User: The target is PqqA binding protein from Hyphomicrobiales.

Target sequence: MSGEAPPLSPAVVPRLPRGVRFSRDEARGRFVLLAPERILEPDEIAVEILRRIDGEATLGEIVDQLARDFAAPREEVAADVEEFLRGLNEKGMIEL

Starting nanobody, numbered sequentially: QVQLVESGGGLVQAGGSLRLSCVVSGSTFSGYEIGWYRQAPGKQRELVAAIAGFGRTEYVDSVKGRFTISKDNAKKTVYLQMNSLKPEDTADYFCNLRDGFFGKDVVWGQGTQVTVSS

In silico complex, binder last:
Amino acid sequence: MSGEAPPLSPAVVPRLPRGVRFSRDEARGRFVLLAPERILEPDEIAVEILRRIDGEATLGEIVDQLARDFAAPREEVAADVEEFLRGLNEKGMIEL
Amino acid sequence: QVQLVESGGGLVQAGGSLRLSCVVSGSTFSGYEIGWYRQAPGKQRELVAAIAGFGRTEYVDSVKGRFTISKDNAKKTVYLQMNSLKPEDTADYFCNLRDGFFGKDVVWGQGTQVTVSS
């Protein structure tokens, strides 16, 4: 790789695998991503991406929703979402 | 390892312009929050401008309308365009990179000096 992976297909439908859950930690008032042997605390942007991963929306649809909702340039949103999904995929915490 | 290299500082007359560059190496560029901070002698380091996830920007009030932060993802570079410079802008300028998904502050650059003469 010359420092960047090829783009993910906009038709891919991300979903959380069995054993991985995105939930709210009511005691701390923040969200967590729960996995079999670890708990991750996503930051604000990661939370907003995770909110839109429902096993039905495509990558393209998720990026469209985020760009509209944040009034953000689509190319910036796409780059961030793809990097997030790749990072989770490398950890076994998202299916693409 | 992630590294930040600032450049573009120097001596400029009041009313002039400079463009600072912060080149990020050793990591993917997307997903980080990158900010420019400055520190004048005897003062605390203060945020000047930041570009966060989804390309969102923020500025300290004293530079709004004069400074513009931007980035070039292909070059993994963040810029600070500084227009209408004032002697009060004289400081060391540092870029900072923060993991925007699960991490915390990652690294600071070594800084670039900006001196604005009257």
């Amino acid at each position: 790789m010359s420092g960047e992976a090829p783009p993910l297909s906009p038709a891919v439908v991300p979903r959380l695998p069995r054993g991985v859950r995105f939930s709210r930690d009511e005691a701390r008032g923040r969200f967590v991503l729960l996995a079999p042997e670890r708990i991750l605390e996503p930051d604000e942007i990661a939370v907003e991406i995770l909110r839109r991963i429902d096993g039905e929306a495509t990558l393209g649809e998720i990026v469209d929703q985020l760009a509209r909702d944040f009034a953000a340039p689509r190319e910036e949103v796409a780059a961030d979402v793809e990097e997030f999904l790749r990072g989770l995929n490398e950890k076994g915490m998202i299916e693409l | 390892q992630v590294q930040l290299v600032e450049s573009g500082g120097g001596l400029v007359q009041a009313g002039g312009s400079l463009r600072l560059s912060c080149v990020v190496s050793g990591s993917t560029f997307s997903g980080y929050e990158i900010g420019w901070y400055r520190q004048a002698p005897g003062k605390q380091r203060e945020l000047v401008a930041a570009i966060a996830g989804f390309g969102r920007t923020e500025y300290v009030d004293s530079v709004k309308g004069r400074f513009t932060i931007s980035k070039d993802n292909a070059k993994k570079t963040v810029y600070l365009q500084m227009n209408s410079l004032k002697p009060e802008d004289t400081a060391d300028y540092f870029c900072n990179l923060r993991d925007g998904f699960f991490g915390k502050d990652v690294v600071w650059g070594q800084g670039t000096q900006v001196t604005v003469s009257s």

Model: All structures and binding outcomes here are computed predictions, not measurements.

User: What does R56D/G100P do to the starting design?

Model: It is predicted to bind far more weakly, and no reliable pose emerges. In the starting binder, R56 in CDR2 only grazes target E44, I45 and F70, while G100 in CDR3 brushes target D43 and I45. Aspartate may be repelled by this acidic surface, and proline may constrain the loop, but their effects can't be separated. The starting design stays.

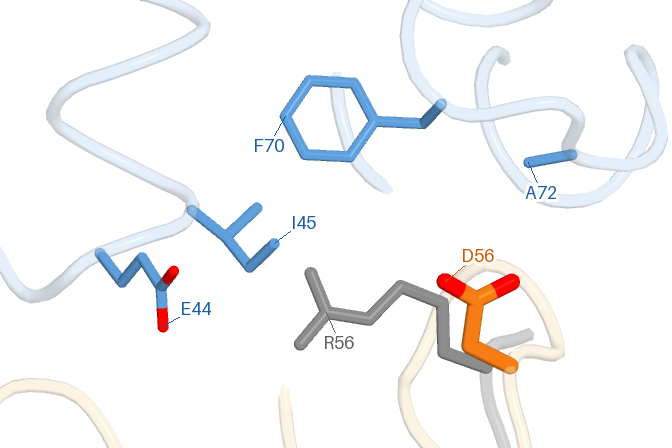
R56D laid onto the earlier pose near target E44, I45 and F70, with the old side chain gray, the new one orange and target residues blue. The close-ups each come from a single predicted structure, whose polar contacts are dashed; only those that persist from model to model count as bonds in the text.

User: How does T28G/F54S fare?

Model: Predicted binding is reduced, with the binder's placement uncertain. T28 in CDR1 hydrogen-bonds to target E83. F54 in CDR2 nestles among target I45, L66, F70 and V77, and contacts target D80, also through a backbone hydrogen bond. The mutations remove a hydroxyl and a large hydrophobic ring, and either loss could matter. Neither is kept.

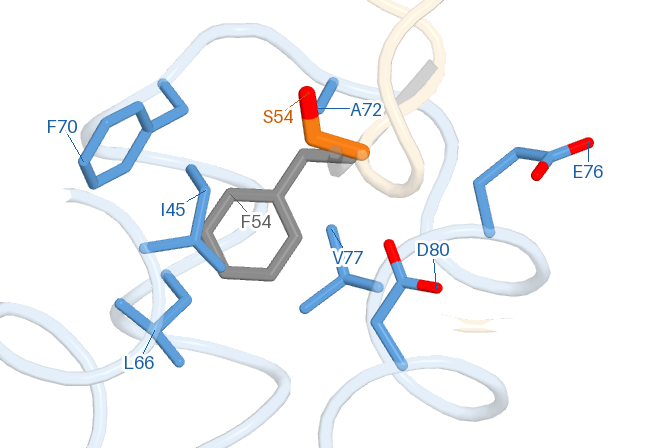
F54S laid onto the earlier pose among target I45, L66, F70 and V77.

User: What about F101A/F102R in CDR3?

Model: This design is a far poorer predicted binder, without a dependable pose, and is set aside. The binder's F101 lies against target A46, E83 and F84, and its backbone bonds to that of target D43. Binder F102 covers target L40, E41, P42, F84 and L88. Alanine probably leaves a gap, while arginine brings charge to a largely hydrophobic patch.

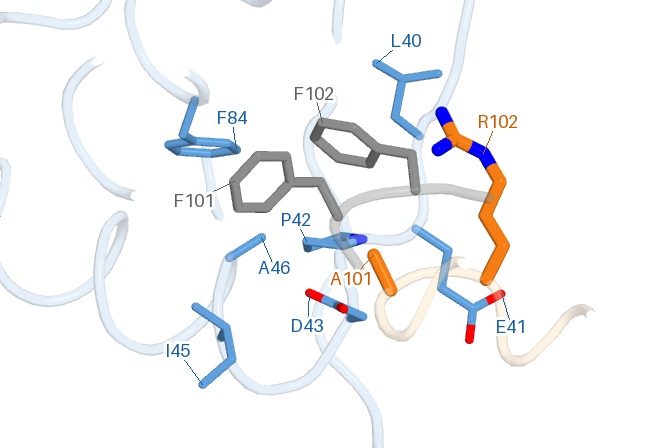
F101A/F102R laid onto the earlier pose near target L40, P42, A46 and F84.

User: And S30H/F102L?

Model: The pair is computed to be strongly unfavorable, and the pose is unresolved. S30 in CDR1 sits against target A79 and E83, where histidine may be too bulky. Leucine keeps binder position 102 hydrophobic but lacks the ring's broad face. Either could be responsible, and both are dropped.

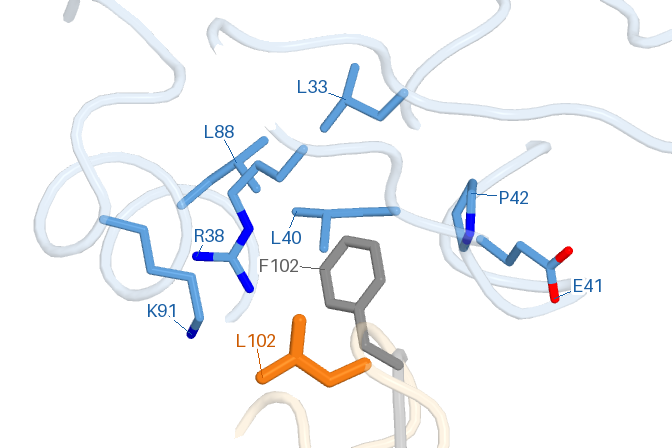
F102L near target L33, L40, P42 and L88.

User: What happens with R56F?

Model: It is predicted to bind more tightly. Where arginine made only glancing contacts, phenylalanine rests on target F70 and A72. These nonpolar residues plausibly suit an aromatic ring better than a flexible, charged chain. This becomes the best design so far.

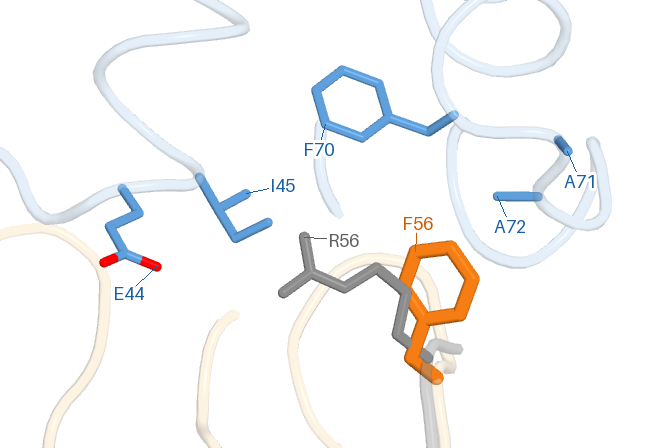
R56F beside target F70, A71 and A72.

User: What does F101W/F102V do on that background?

Model: Predicted binding falls sharply, and no trustworthy pose is found. Binder F101 fits against target A46, D80, E83 and F84, where tryptophan might crowd it. Valine is probably too short to cover target L33, L40, F84 and L88 as binder F102 does. The cause isn't isolated, and both phenylalanines stay.

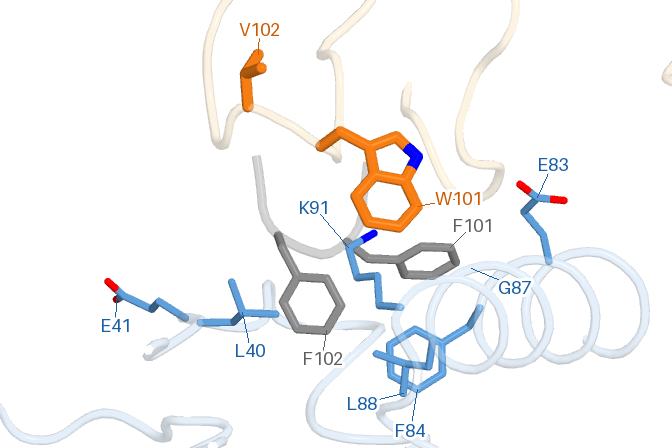
F101W/F102V laid onto the earlier pose near target L40, E83, F84 and L88.

User: How about T28N/S30E?

Model: It is predicted to bind much worse than the best design so far, with no convincing placement. Binder T28 and S30 both meet target E83, the threonine through a hydrogen bond. Asparagine may not reproduce that bond, and glutamate would put a negative charge near target D80 and E83. Neither carries forward.

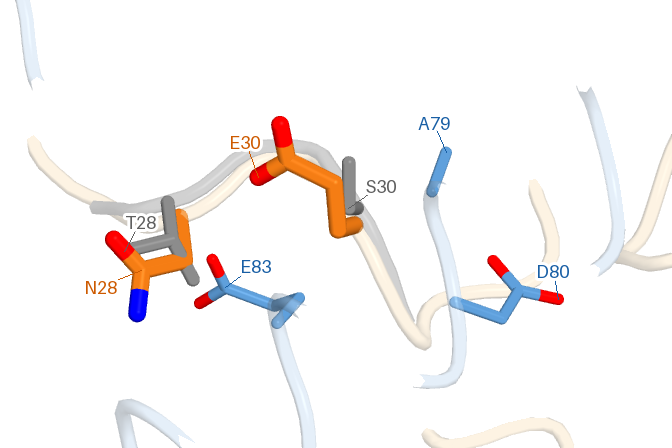
T28N/S30E laid onto the earlier pose beside target A79, D80 and E83.

User: And T28N/F101M?

Model: This design is a poorer predicted binder and isn't adopted. Binder N28 loses threonine's hydrogen bond to target E83. Binder M101 retains the backbone bond to target D43 and touches A46 and F84, but no longer lies against D80 or E83. Framework K71 gains a salt bridge to target D80, apparently too little to compensate.

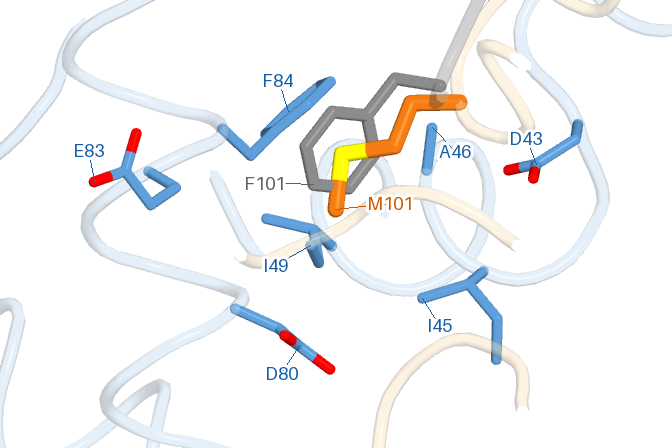
F101M among target D43, A46, D80, E83 and F84.

User: What comes of S30T/F54L?

Model: Predicted binding is greatly reduced, leaving the pose in doubt. Threonine adds a methyl group to binder position 30, next to target E83. Leucine may fill the pocket of target I45, L66, F70 and V77 less fully than binder F54. Both mutations look conservative, but the pair is discarded.

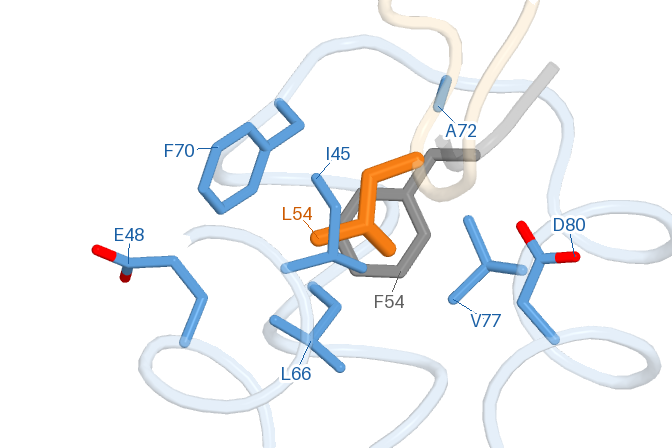
F54L among target I45, L66, F70 and V77.

User: What about F54V alone?

Model: It is computed to be highly unfavorable, with no reliable pose. This single mutation shows that the predictions depend on binder position 54. Valine is hydrophobic but probably too short to span target I45, L66, F70 and V77, which also fits the results with serine and leucine. F54 stays.

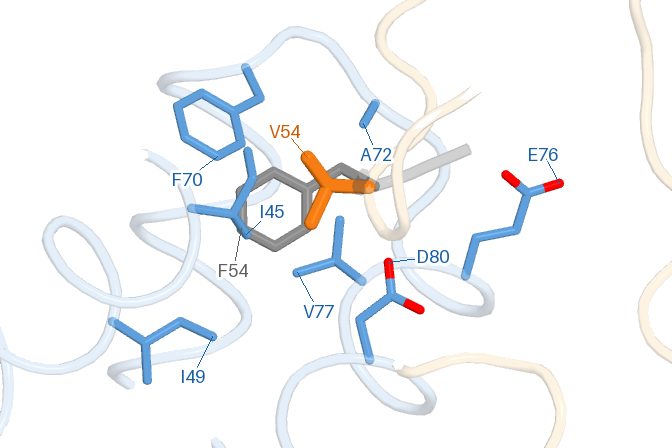
F54V near target I45, F70, V77 and D80.

User: How does S30A/V106E compare?

Model: Predicted binding is improved. Binder A30 rests against target E83 just as serine did, and CDR3 position 106 has no lasting target contact as either valine or glutamate. The contacts therefore don't explain the gain or say which mutation supplies it. Both join R56F in the best design so far.

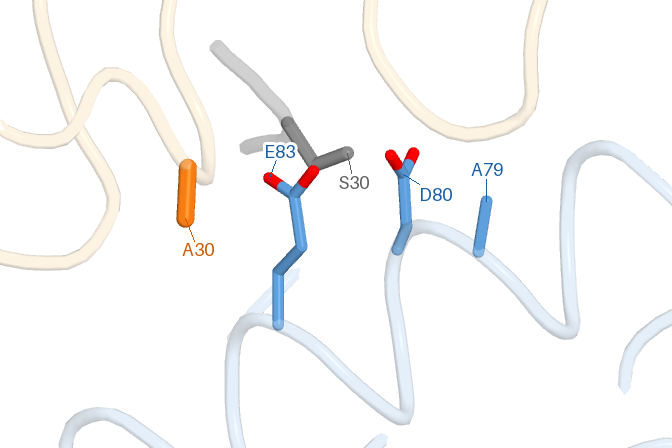
S30A beside target A79, D80 and E83.

User: What does G100Y/F102P do?

Model: It is predicted to bind more weakly, and the pose shifts. Binder Y100 contacts target I45, hydrogen-bonds to D80 and takes over the backbone bond to D43. Binder F101 loses that bond and its contact with target A46, moving onto L40, P42 and L88. Binder P102 touches only target P42 and D43. The new contacts seemingly can't replace two rings in their original places, so the design is dropped.

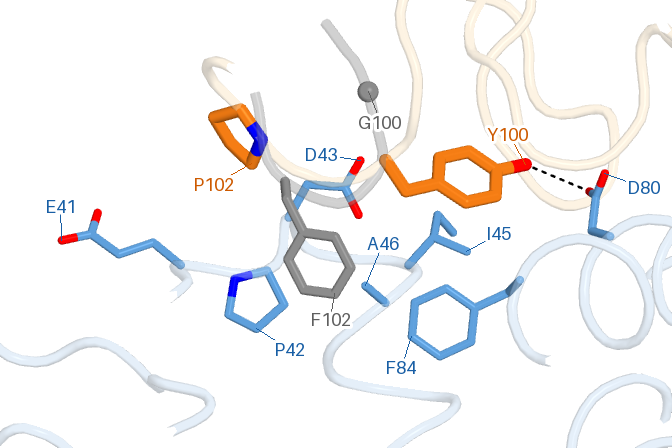
G100Y/F102P near target P42, D43, I45, D80 and F84.

User: And G100A/F102W?

Model: This one is a better predicted binder. Binder W102 lies over target L40, P42, F84 and L88, trading phenylalanine's contact with L33 for one with E41, while binder A100 only skims target D43 and I45. Elsewhere, binder A30 touches target A79, the binder's G31 backbone bonds to target D80, and binder R98 forms a salt bridge with target D43. The larger ring may cover the hydrophobic patch better, though this pair can't establish that. It becomes the best design so far.

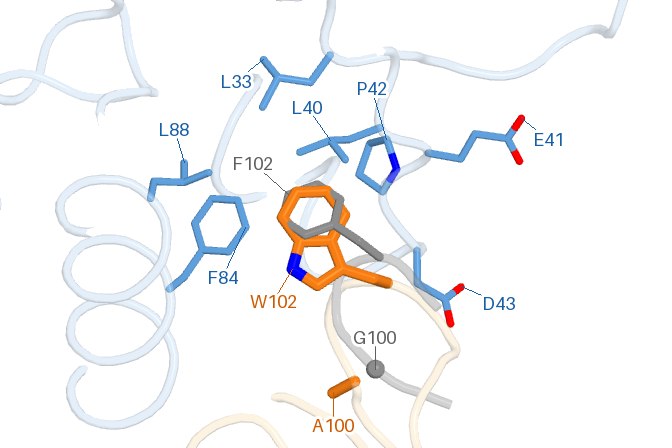
G100A/F102W near target L40, P42, D43, F84 and L88.

User: What is the effect of F29L/A100L?

Model: The combination is computed to be favorable and is carried forward. CDR1 position 29 has no persistent target contact before or after, and binder L100 merely brushes target D43, I45 and D80. Binder F54 loses a contact with target I49, and the salt bridge from binder R98 disappears. These contacts don't account for the improvement.

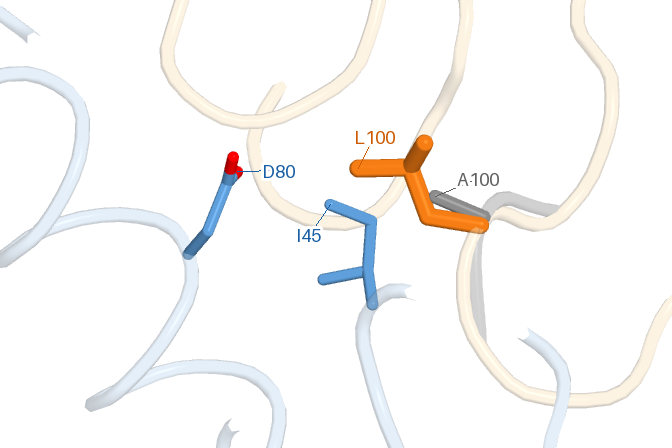
A100L near target I45 and D80.

User: How about A52L/G53A in CDR2?

Model: Predicted binding is about the same. Binder position 52 stays out of contact, while A53 settles against target I45, which glycine only grazed. Binder F54 gains target A72, but binder F56 loses target F70, so the changes may cancel. The best design so far stands.

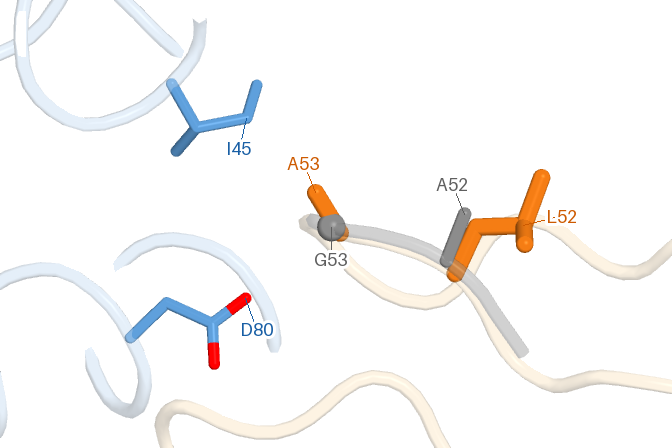
A52L/G53A with target I45 and D80.

User: What does R98K do?

Model: It leaves predicted binding essentially unchanged. Neither arginine nor lysine at this CDR3 position holds a contact with the target in this background, and the positive charge is preserved. R98 stays.

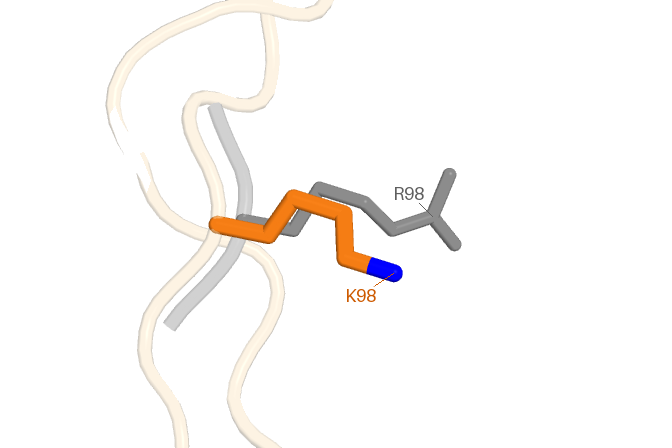
R98K, with no target residue close enough to be drawn.

User: And W102F?

Model: It is predicted to bind worse, so tryptophan remains. Both rings touch target L40, E41, P42, F84 and L88, so the difference may lie in how fully each covers them. Made alone, this reversal supports tryptophan's contribution to the earlier predicted gain.

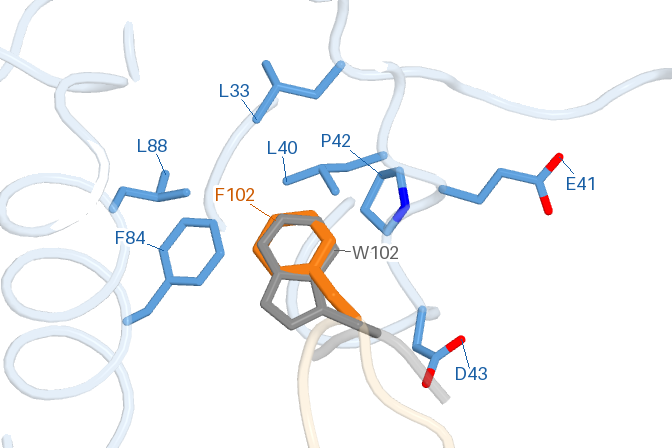
W102F among target L40, E41, P42, F84 and L88.

User: Which design is best overall?

Model: It carries F29L/S30A/R56F/G100L/F102W/V106E and is predicted to bind far more tightly than the start, with a confidently modelled interface.

Final sequence: QVQLVESGGGLVQAGGSLRLSCVVSGSTLAGYEIGWYRQAPGKQRELVAAIAGFGFTEYVDSVKGRFTISKDNAKKTVYLQMNSLKPEDTADYFCNLRDLFWGKDEVWGQGTQVTVSS

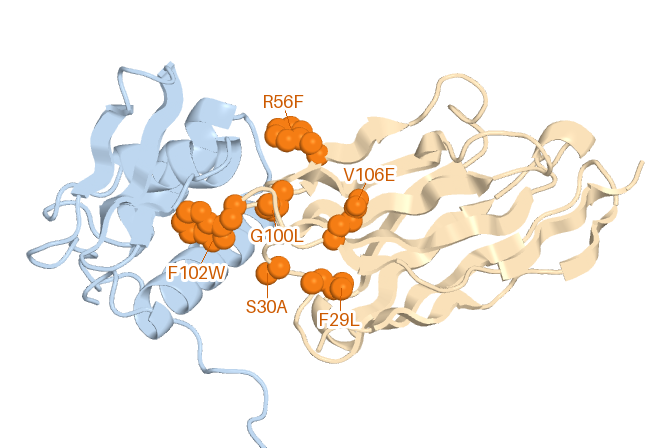
The whole final complex, target pale blue and binder pale orange, with side chains that differ from the start as orange spheres.

User: What does this target want from a binder?

Model: The predictions favor aromatic side chains on two hydrophobic patches. In CDR2, F54 fills the pocket of target I45, L66, F70 and V77, with F56 alongside on target F70 and A72. In CDR3, F101 lies on target I45, A46, E83 and F84, and W102 covers target L40, P42, F84 and L88. Single mutations support the choices at 54, 56 and 102, while the case for F101 rests on paired ones.

Acidic target residues supply the polar contacts: D43 bonds to the binder's backbone at 101, D80 to its backbone at 31 and 54, and E76 pairs with framework K71. A small alanine or serine suits binder position 30.

The predictions argue against shrinking the rings at 54 and 102. With less certainty, since these mutations came in pairs, they also disfavor replacing T28 or F101, proline at 100 or 102, larger residues at 30, and negative charge at 30 or 56.